Designing a minibinder against bacterial HPPK

The target is 2-amino-4-hydroxy-6-hydroxymethyldihydropteridine pyrophosphokinase (HPPK), a bacterial enzyme of folate synthesis. The site runs from its N-terminal segment across several strands to neighbouring loops and helices, and it mixes hydrophobic, polar and acidic side chains.

Target sequence: MSKMIEISISLGSNINPKNNLIKANELIREKFNFIDSSNIYSSKSAGFQGNDFLNQVTICSTNLKFDKVITTLKEIESFMGRKKEKKKFSDRLIDLDLLTYGNEIIENNGKEVPHKDIEKYSFVLVPLAEVLPNNIHPKLGLSFVNLLEIKNFESEVTKLS

The binder has 83 residues and meets this site mainly through its first and second helices.

Starting binder sequence: PVRDYEELSEEEQEAYNALVVMLMRLERAIGKKITEAFEKELEASGLGEEEKKKRKFAHYKFMAGWSASFFAGSDKILDAYRA

Predicted structure:
Amino acid sequence: MSKMIEISISLGSNINPKNNLIKANELIREKFNFIDSSNIYSSKSAGFQGNDFLNQVTICSTNLKFDKVITTLKEIESFMGRKKEKKKFSDRLIDLDLLTYGNEIIENNGKEVPHKDIEKYSFVLVPLAEVLPNNIHPKLGLSFVNLLEIKNFESEVTKLS
Amino acid sequence: PVRDYEELSEEEQEAYNALVVMLMRLERAIGKKITEAFEKELEASGLGEEEKKKRKFAHYKFMAGWSASFFAGSDKILDAYRA
């Protein structure tokens, strides 16, 4: 087996989202060694009729390889019944994205770490910086907290708990 | 030389994994205390908001270096366990 690696996982949901985040974290704990989770953050949907999204970041330790971590997260999404049909933007039971895999820079099978959404969305970076405040983004050379301090995101998030 | 993880017995592997998790949690706990002390001193400082922002940025730059040093040290502990 490989050595233990620290991973961070972004969780997002807008269908019964608090309960679905809890369920997803239970399944994550079955597959990986749990270390910590961020607070849950709320962000507004666009327009008049969008549901609010809830987002959270969970960190774990694992001896699984990158590709196995990716497939494990996809299996959890599938088990929870991720909607695949038509409305690809609107409602999500659960989205799980691998944000970091140790300090590695990997691109494989259409997936990459560090995840590009770290730089794009406050609903990813805010909870990530909460739970990994001292970690360095391996491409950018900045800690996640310093990255958060210099970014101007279009939308804000509100700590829920 | 350091044994590969796969050369460890099952008991040794379980202890090794627990040690890794404990070291990761220890770094988080200590780092949190260091930052809490910093934030308390900064809030009591009477400094203006611009200076507080500069101090916070420098603090987290320092913490990233501290964390890297912690894990370099913890790697030596993990290597010694597998020696």

All structures here are predicted, and the binding outcomes are computed from them, not measured. Each round mutates the parent sequence, meaning the best design so far, and is compared with it.

Q: Round 1 puts glutamine in place of Arg25, which lies in the binder's first helix and rests against target Ile35. Can this variant out-bind the parent sequence in the prediction?

A: Yes, it can. Gln25 forms a hydrogen bond to the backbone of target Ile35. Its shorter, neutral side chain probably suits this exposed stretch of strand better than arginine does. The mutation is carried forward.

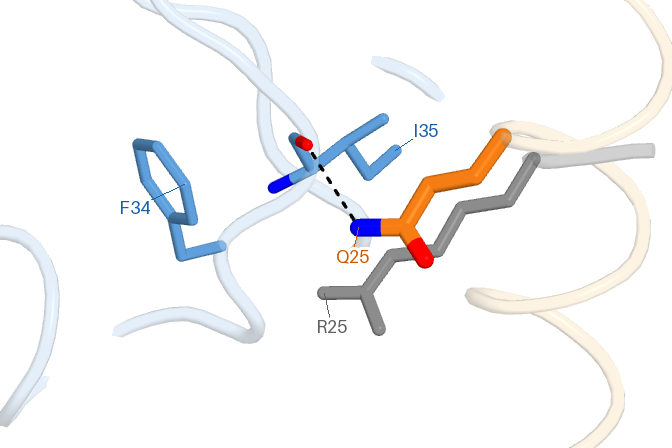
Glutamine (orange) in place of binder Arg25 (gray), with target Phe34 and Ile35 in blue. Here and below, any dashes link polar atoms that lie close in one sampled model; some don't hold up in repeat predictions, and the text doesn't count them.

Q: Round 2 puts tyrosine in place of Lys56 and glutamine in place of Phe57, in the binder's second helix. Lys56 grazes target Glu149, while Phe57 lies against target Asn146 and hydrogen-bonds to it through its own backbone. Is predicted binding tighter or looser?

A: Looser. Tyr56 finds no lasting contact, and Gln57 gives up target Asn146 for a faint touch on Glu149. Losing either the ring or the positive charge near that glutamate could be responsible. The parent sequence stays.

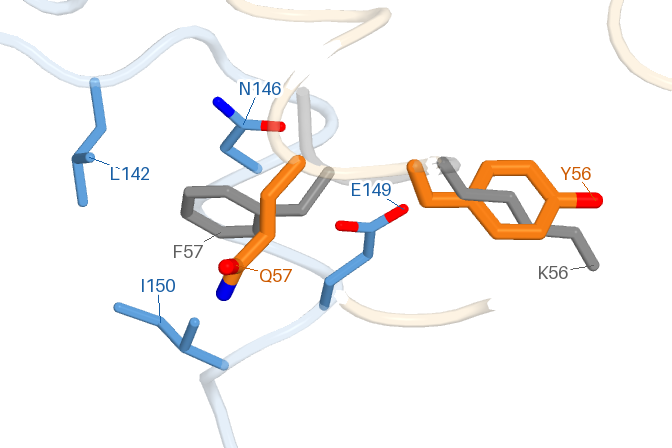
Tyrosine and glutamine in place of binder Lys56 and Phe57, with target Leu142, Asn146, Glu149 and Ile150.

Q: Round 3 puts phenylalanine in place of Val20 in the binder's first helix and aspartate in place of Lys61 in its second. Val20 contacts target Met4, and Lys61 just reaches target Asn146. Is this variant predicted to improve on the parent sequence?

A: Yes, an improvement. Phe20 spreads across target Met4, Ile5 and Ser61, and Asp61 hydrogen-bonds to target Asn146. Among other shifts, binder Glu27 gains a hydrogen bond to target Asn134, while binder Met24 loses touch with target Glu6. The ring plausibly covers surface that valine cannot reach, though this round alone cannot divide the credit. Both mutations are kept.

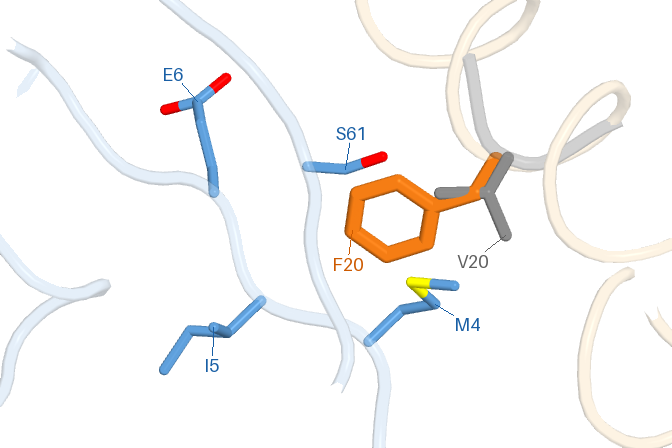
Phenylalanine in place of binder Val20, with target Met4, Ile5, Glu6 and Ser61.

Q: Round 4 puts leucine in place of Phe57 and phenylalanine in place of Tyr60, in the binder's second helix. Phe57 now contacts target Leu142, Asn146 and Ile150, and Tyr60 leans on target Val145. Does the pair weaken or strengthen modelled binding?

A: Neither; it's steady. Leu57 settles against target Glu149, while Phe60 keeps target Val145 and adds Asn146 and Glu149. The new contacts may offset the lost ones, and the tyrosine hydroxyl appears dispensable. Neither mutation is kept.

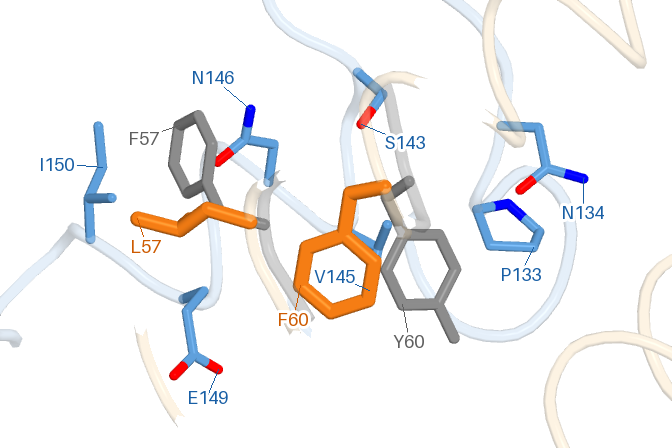
Leucine and phenylalanine in place of binder Phe57 and Tyr60, with target residues including Val145, Asn146, Glu149 and Ile150.

Q: Round 5 pairs leucine in place of binder Phe57 with alanine in place of binder Asp61. The ring lies against target Leu142, Asn146 and Ile150, and the aspartate hydrogen-bonds to that same asparagine. Claim: this variant is a better predicted binder than the parent sequence. Agree or disagree?

A: Disagree; it's about equal. Leu57 only skims the target and Ala61 has no stable contact, but binder Tyr60 picks up target Asn146 and Glu149. Neighbours on this helix may be able to cover for one another. The parent sequence is unchanged.

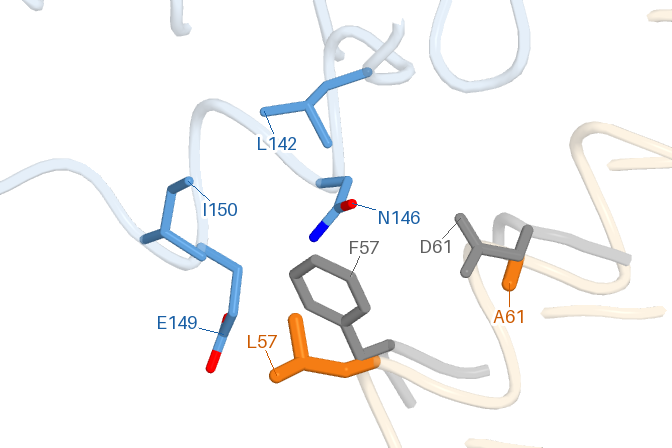
Leucine and alanine in place of binder Phe57 and Asp61, with target Leu142, Asn146, Glu149 and Ile150.

Q: Round 6 makes a single mutation, leucine in place of binder Asp61, the hydrogen-bond partner of target Asn146. Should we expect tighter or looser binding?

A: Neither, really. Leu61 cannot make the side-chain hydrogen bond and merely brushes target Asn146. That bond seems to add little, which points to binder Phe20 as the likelier source of the gain in round 3. Asp61 stays.

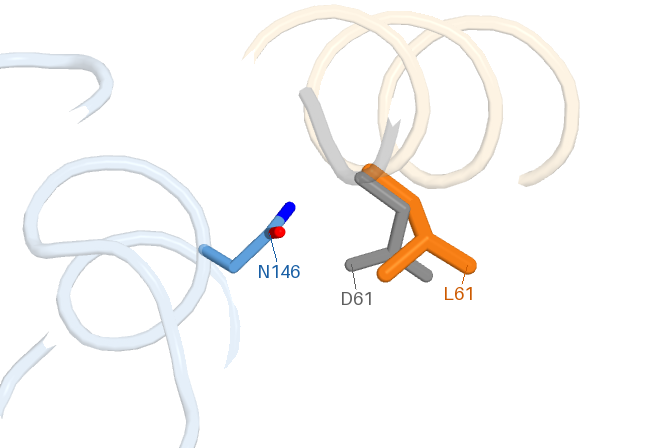
Leucine in place of binder Asp61, with target Asn146.

Q: Round 7 puts methionine in place of binder Phe20, which covers target Met4, Ile5 and Ser61. It also puts leucine in place of Trp66, a residue of the binder's second helix that grazes target Asn134. Is the variant predicted to be an improvement?

A: No, a step backward. Neither new side chain holds a contact, and the binder's N-terminal residues rearrange against the target's N-terminus. Flexible methionine is probably a poor substitute for a broad, rigid ring, although losing the tryptophan may contribute. Both mutations are dropped.

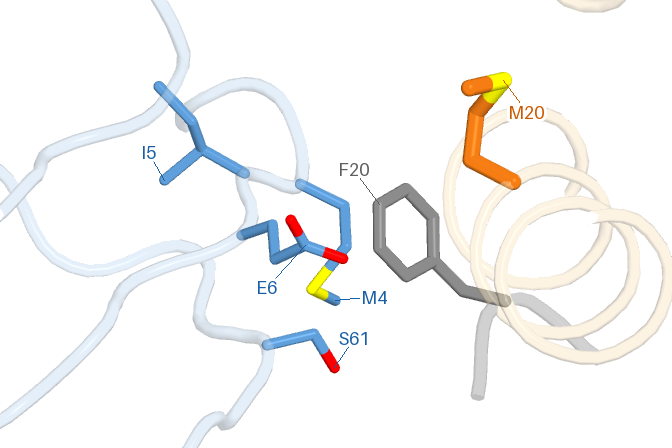
Methionine in place of binder Phe20, with target Met4, Ile5, Glu6 and Ser61.

Q: Round 8 puts isoleucine in place of Arg28 in the binder's first helix and phenylalanine in place of Ala64 in its second. Arg28 forms a salt bridge with target Asp36 and lies along target Val131, hydrogen-bonding to its backbone. Ala64 sits against target Ile136. Do these mutations weaken or strengthen predicted binding?

A: They weaken it. Ile28 makes only glancing contact with target Ile35, Asp36 and Val131, while Phe64 still meets target Ile136. Isoleucine lacks arginine's charge and reach, a likely cause of the loss. The bulkier Phe64 may also disturb the fit, as binder Phe20 loses target Ile5 and binder Asp61 loses its hydrogen bond. The parent sequence stands.

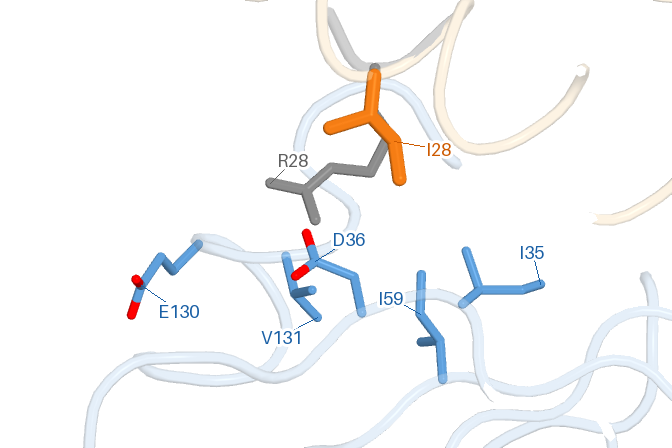
Isoleucine in place of binder Arg28, with target residues including Ile35, Asp36 and Val131.

Q: Round 9 puts leucine in place of both binder Phe20, which spans target Met4, Ile5 and Ser61, and binder Ala64, which meets target Ile136. Claim: this variant out-binds the parent sequence in the model. Agree or disagree?

A: Disagree; it is predicted to bind far worse. Leu20 retains only target Met4, Leu64 leaves target Ile136 for a light touch on Asn134, and the whole binder shifts on the target. Leucine may be too small for the first position and too large for the second, but the effects cannot be separated. Neither is kept.

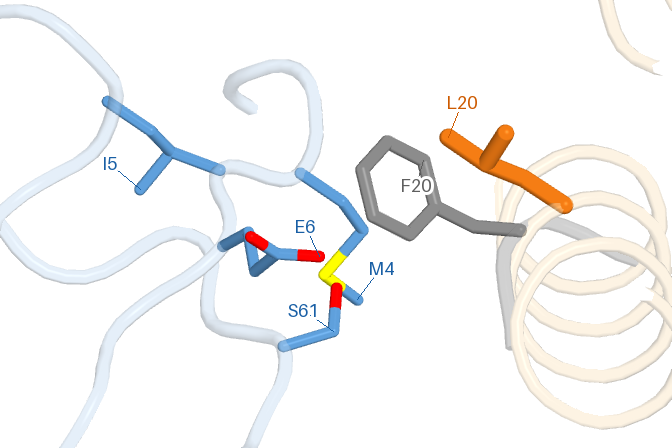
Leucine in place of binder Phe20, with target Met4, Ile5, Glu6 and Ser61.

Q: Round 10 puts threonine in place of binder Arg28, the partner of target Asp36 and Val131, and tyrosine in place of binder Trp66, which brushes target Asn134. Is computed binding tighter or looser?

A: Much looser. Thr28 has no lasting contact, and binder Glu27 loses its hydrogen bond to target Asn134. Tyr66 brushes the target much as tryptophan does. Together with round 8, this suggests that arginine's salt bridge and backbone hydrogen bond matter, though neither round changes it alone. The parent sequence stays.

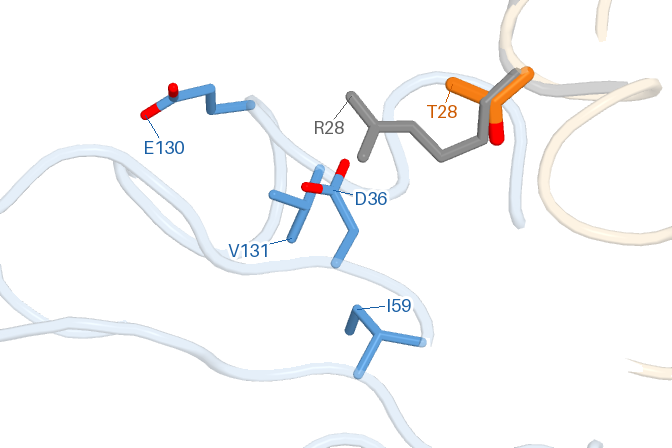
Threonine in place of binder Arg28, with target Asp36, Ile59, Glu130 and Val131.

Q: Round 11 puts lysine in place of binder Phe20, which lies over target Met4, Ile5 and Ser61, and phenylalanine in place of binder Tyr60, which touches target Val145. Does the prediction show an improvement on the parent sequence?

A: No, a large step backward. Lys20 holds only target Met4, while Phe60 preserves the contact with target Val145. Since Phe60 is tolerated in round 4, lysine is the likelier cause, bringing a flexible, charged chain to a largely hydrophobic patch. Both mutations are dropped.

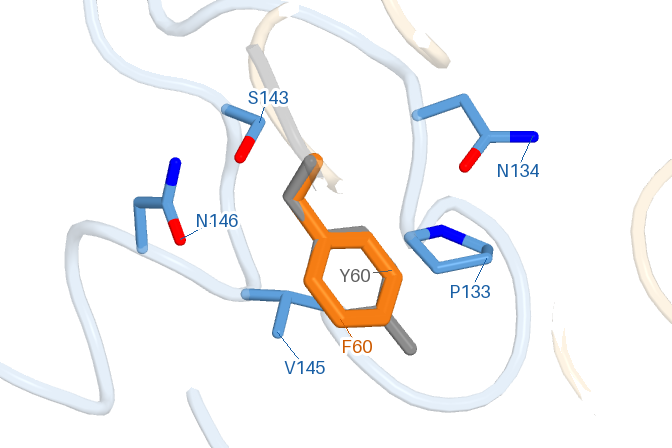
Phenylalanine in place of binder Tyr60, with target residues including Pro133, Val145 and Asn146.

Q: Round 12 puts tyrosine in place of binder Phe20, adding a hydroxyl to the ring that meets target Met4, Ile5 and Ser61. Does this weaken or strengthen predicted binding?

A: Neither; it's steady. Tyr20 keeps those contacts and adds a hydrogen bond to the backbone of target Glu6. The shared aromatic ring seems to be what counts, and the new bond may only repay the cost of taking the hydroxyl out of water. Phe20 stays.

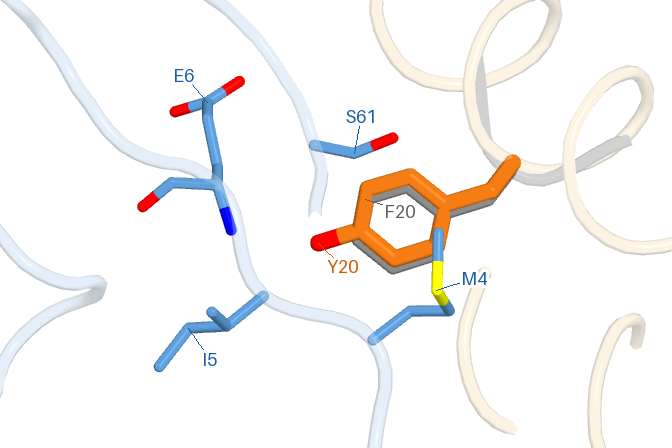
Tyrosine in place of binder Phe20, with target Met4, Ile5, Glu6 and Ser61.

Q: Round 13 puts glutamine in place of binder Tyr60, which rests on target Val145. Claim: this variant is expected to bind better than the parent sequence. Agree or disagree?

A: Disagree; it's about equal. Gln60 lies against target Val145 and Asn146, and hydrogen-bonds to target Asn134 and the backbone of Pro133. These polar contacts apparently make up for the ring without surpassing it. Tyr60 stays.

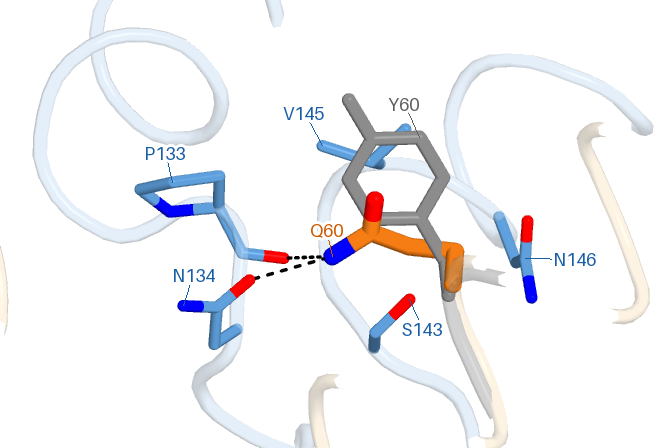
Glutamine in place of binder Tyr60, with target residues including Pro133, Asn134, Val145 and Asn146.

Q: Round 14 puts glycine in place of Ala15 and arginine in place of Met24, in the binder's first helix. Ala15 has no regular partner on the target, and Met24 lies against target Ile35. Is modelled binding tighter or looser?

A: Tighter. Arg24 keeps the contact with target Ile35 and adds a salt bridge to target Glu6, while Gly15 stays out of the interface. Arginine probably supplies the gain, since its hydrocarbon stem can stand in for methionine while its tip reaches the acid, but it is not tested alone. Both mutations are carried forward.

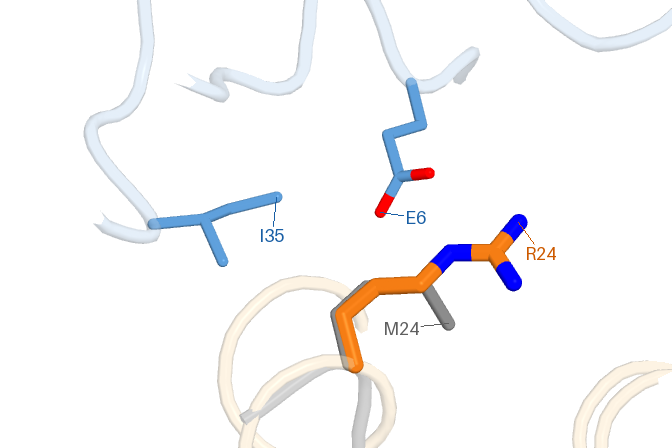
Arginine in place of binder Met24, with target Glu6 and Ile35.

Q: Round 15 puts tryptophan in place of Asn17 and aspartate in place of Glu27, in the binder's first helix. Asn17 contacts target Met4, and Glu27 now only grazes target Asn134. Can this variant out-bind the parent sequence in the prediction?

A: No, it falls far short. Trp17 lies against target Asn33 and Phe34, and the shorter Asp27 holds no contact. Binder Phe20 trades target Met4 for Ile35, and binder Met63 loses target Asn134. The bulky tryptophan may displace Phe20 from its patch, though shortening Glu27 could also matter. Neither mutation is kept.

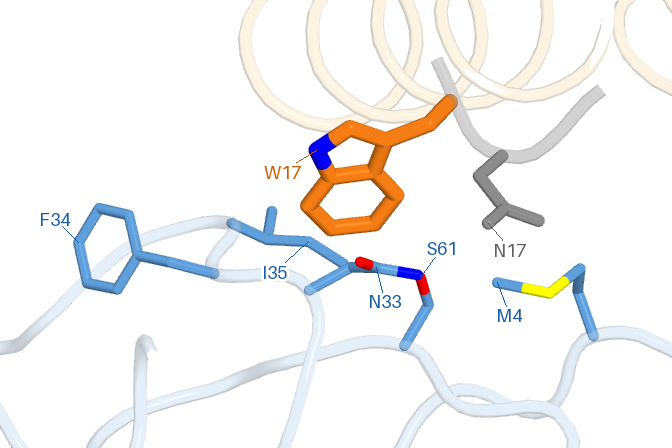
Tryptophan in place of binder Asn17, with target residues including Met4, Asn33, Phe34 and Ile35.

The best design overall comes from round 14. It carries Gly15, Phe20, Arg24, Gln25 and Asp61, is predicted to bind far better than the starting design, and has a confidently modelled interface.

Final binder sequence: PVRDYEELSEEEQEGYNALFVMLRQLERAIGKKITEAFEKELEASGLGEEEKKKRKFAHYDFMAGWSASFFAGSDKILDAYRA

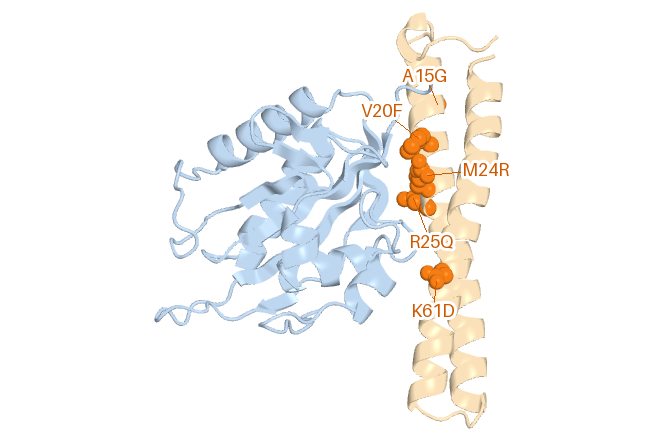
The final complex, with the target in pale blue, the binder in pale orange and the side chains that differ from the start as orange spheres.

Against this target, the predictions favor a binder anchored by its first helix. Position 20 does best with an aromatic ring, phenylalanine or tyrosine, over target Met4, Ile5 and Ser61. Arginine is favored at position 24, pairing with target Glu6, and at position 28, reaching target Asp36 and the backbone of Val131. Between them, position 25 prefers glutamine to arginine, with a hydrogen bond to the backbone of target Ile35.

The binder's second helix is more forgiving around target Val145 and Asn146. It tolerates leucine at position 57, phenylalanine or glutamine at 60, and alanine or leucine at 61, so an extra hydrogen bond there need not improve predicted binding.

The predictions disfavor non-aromatic residues at binder position 20 and short, uncharged ones at 28. They also caution against enlarging Ala64, combining Tyr56 with Gln57, or combining Trp17 with Asp27. All these warnings come from paired mutations, so the blame on any one residue remains an inference.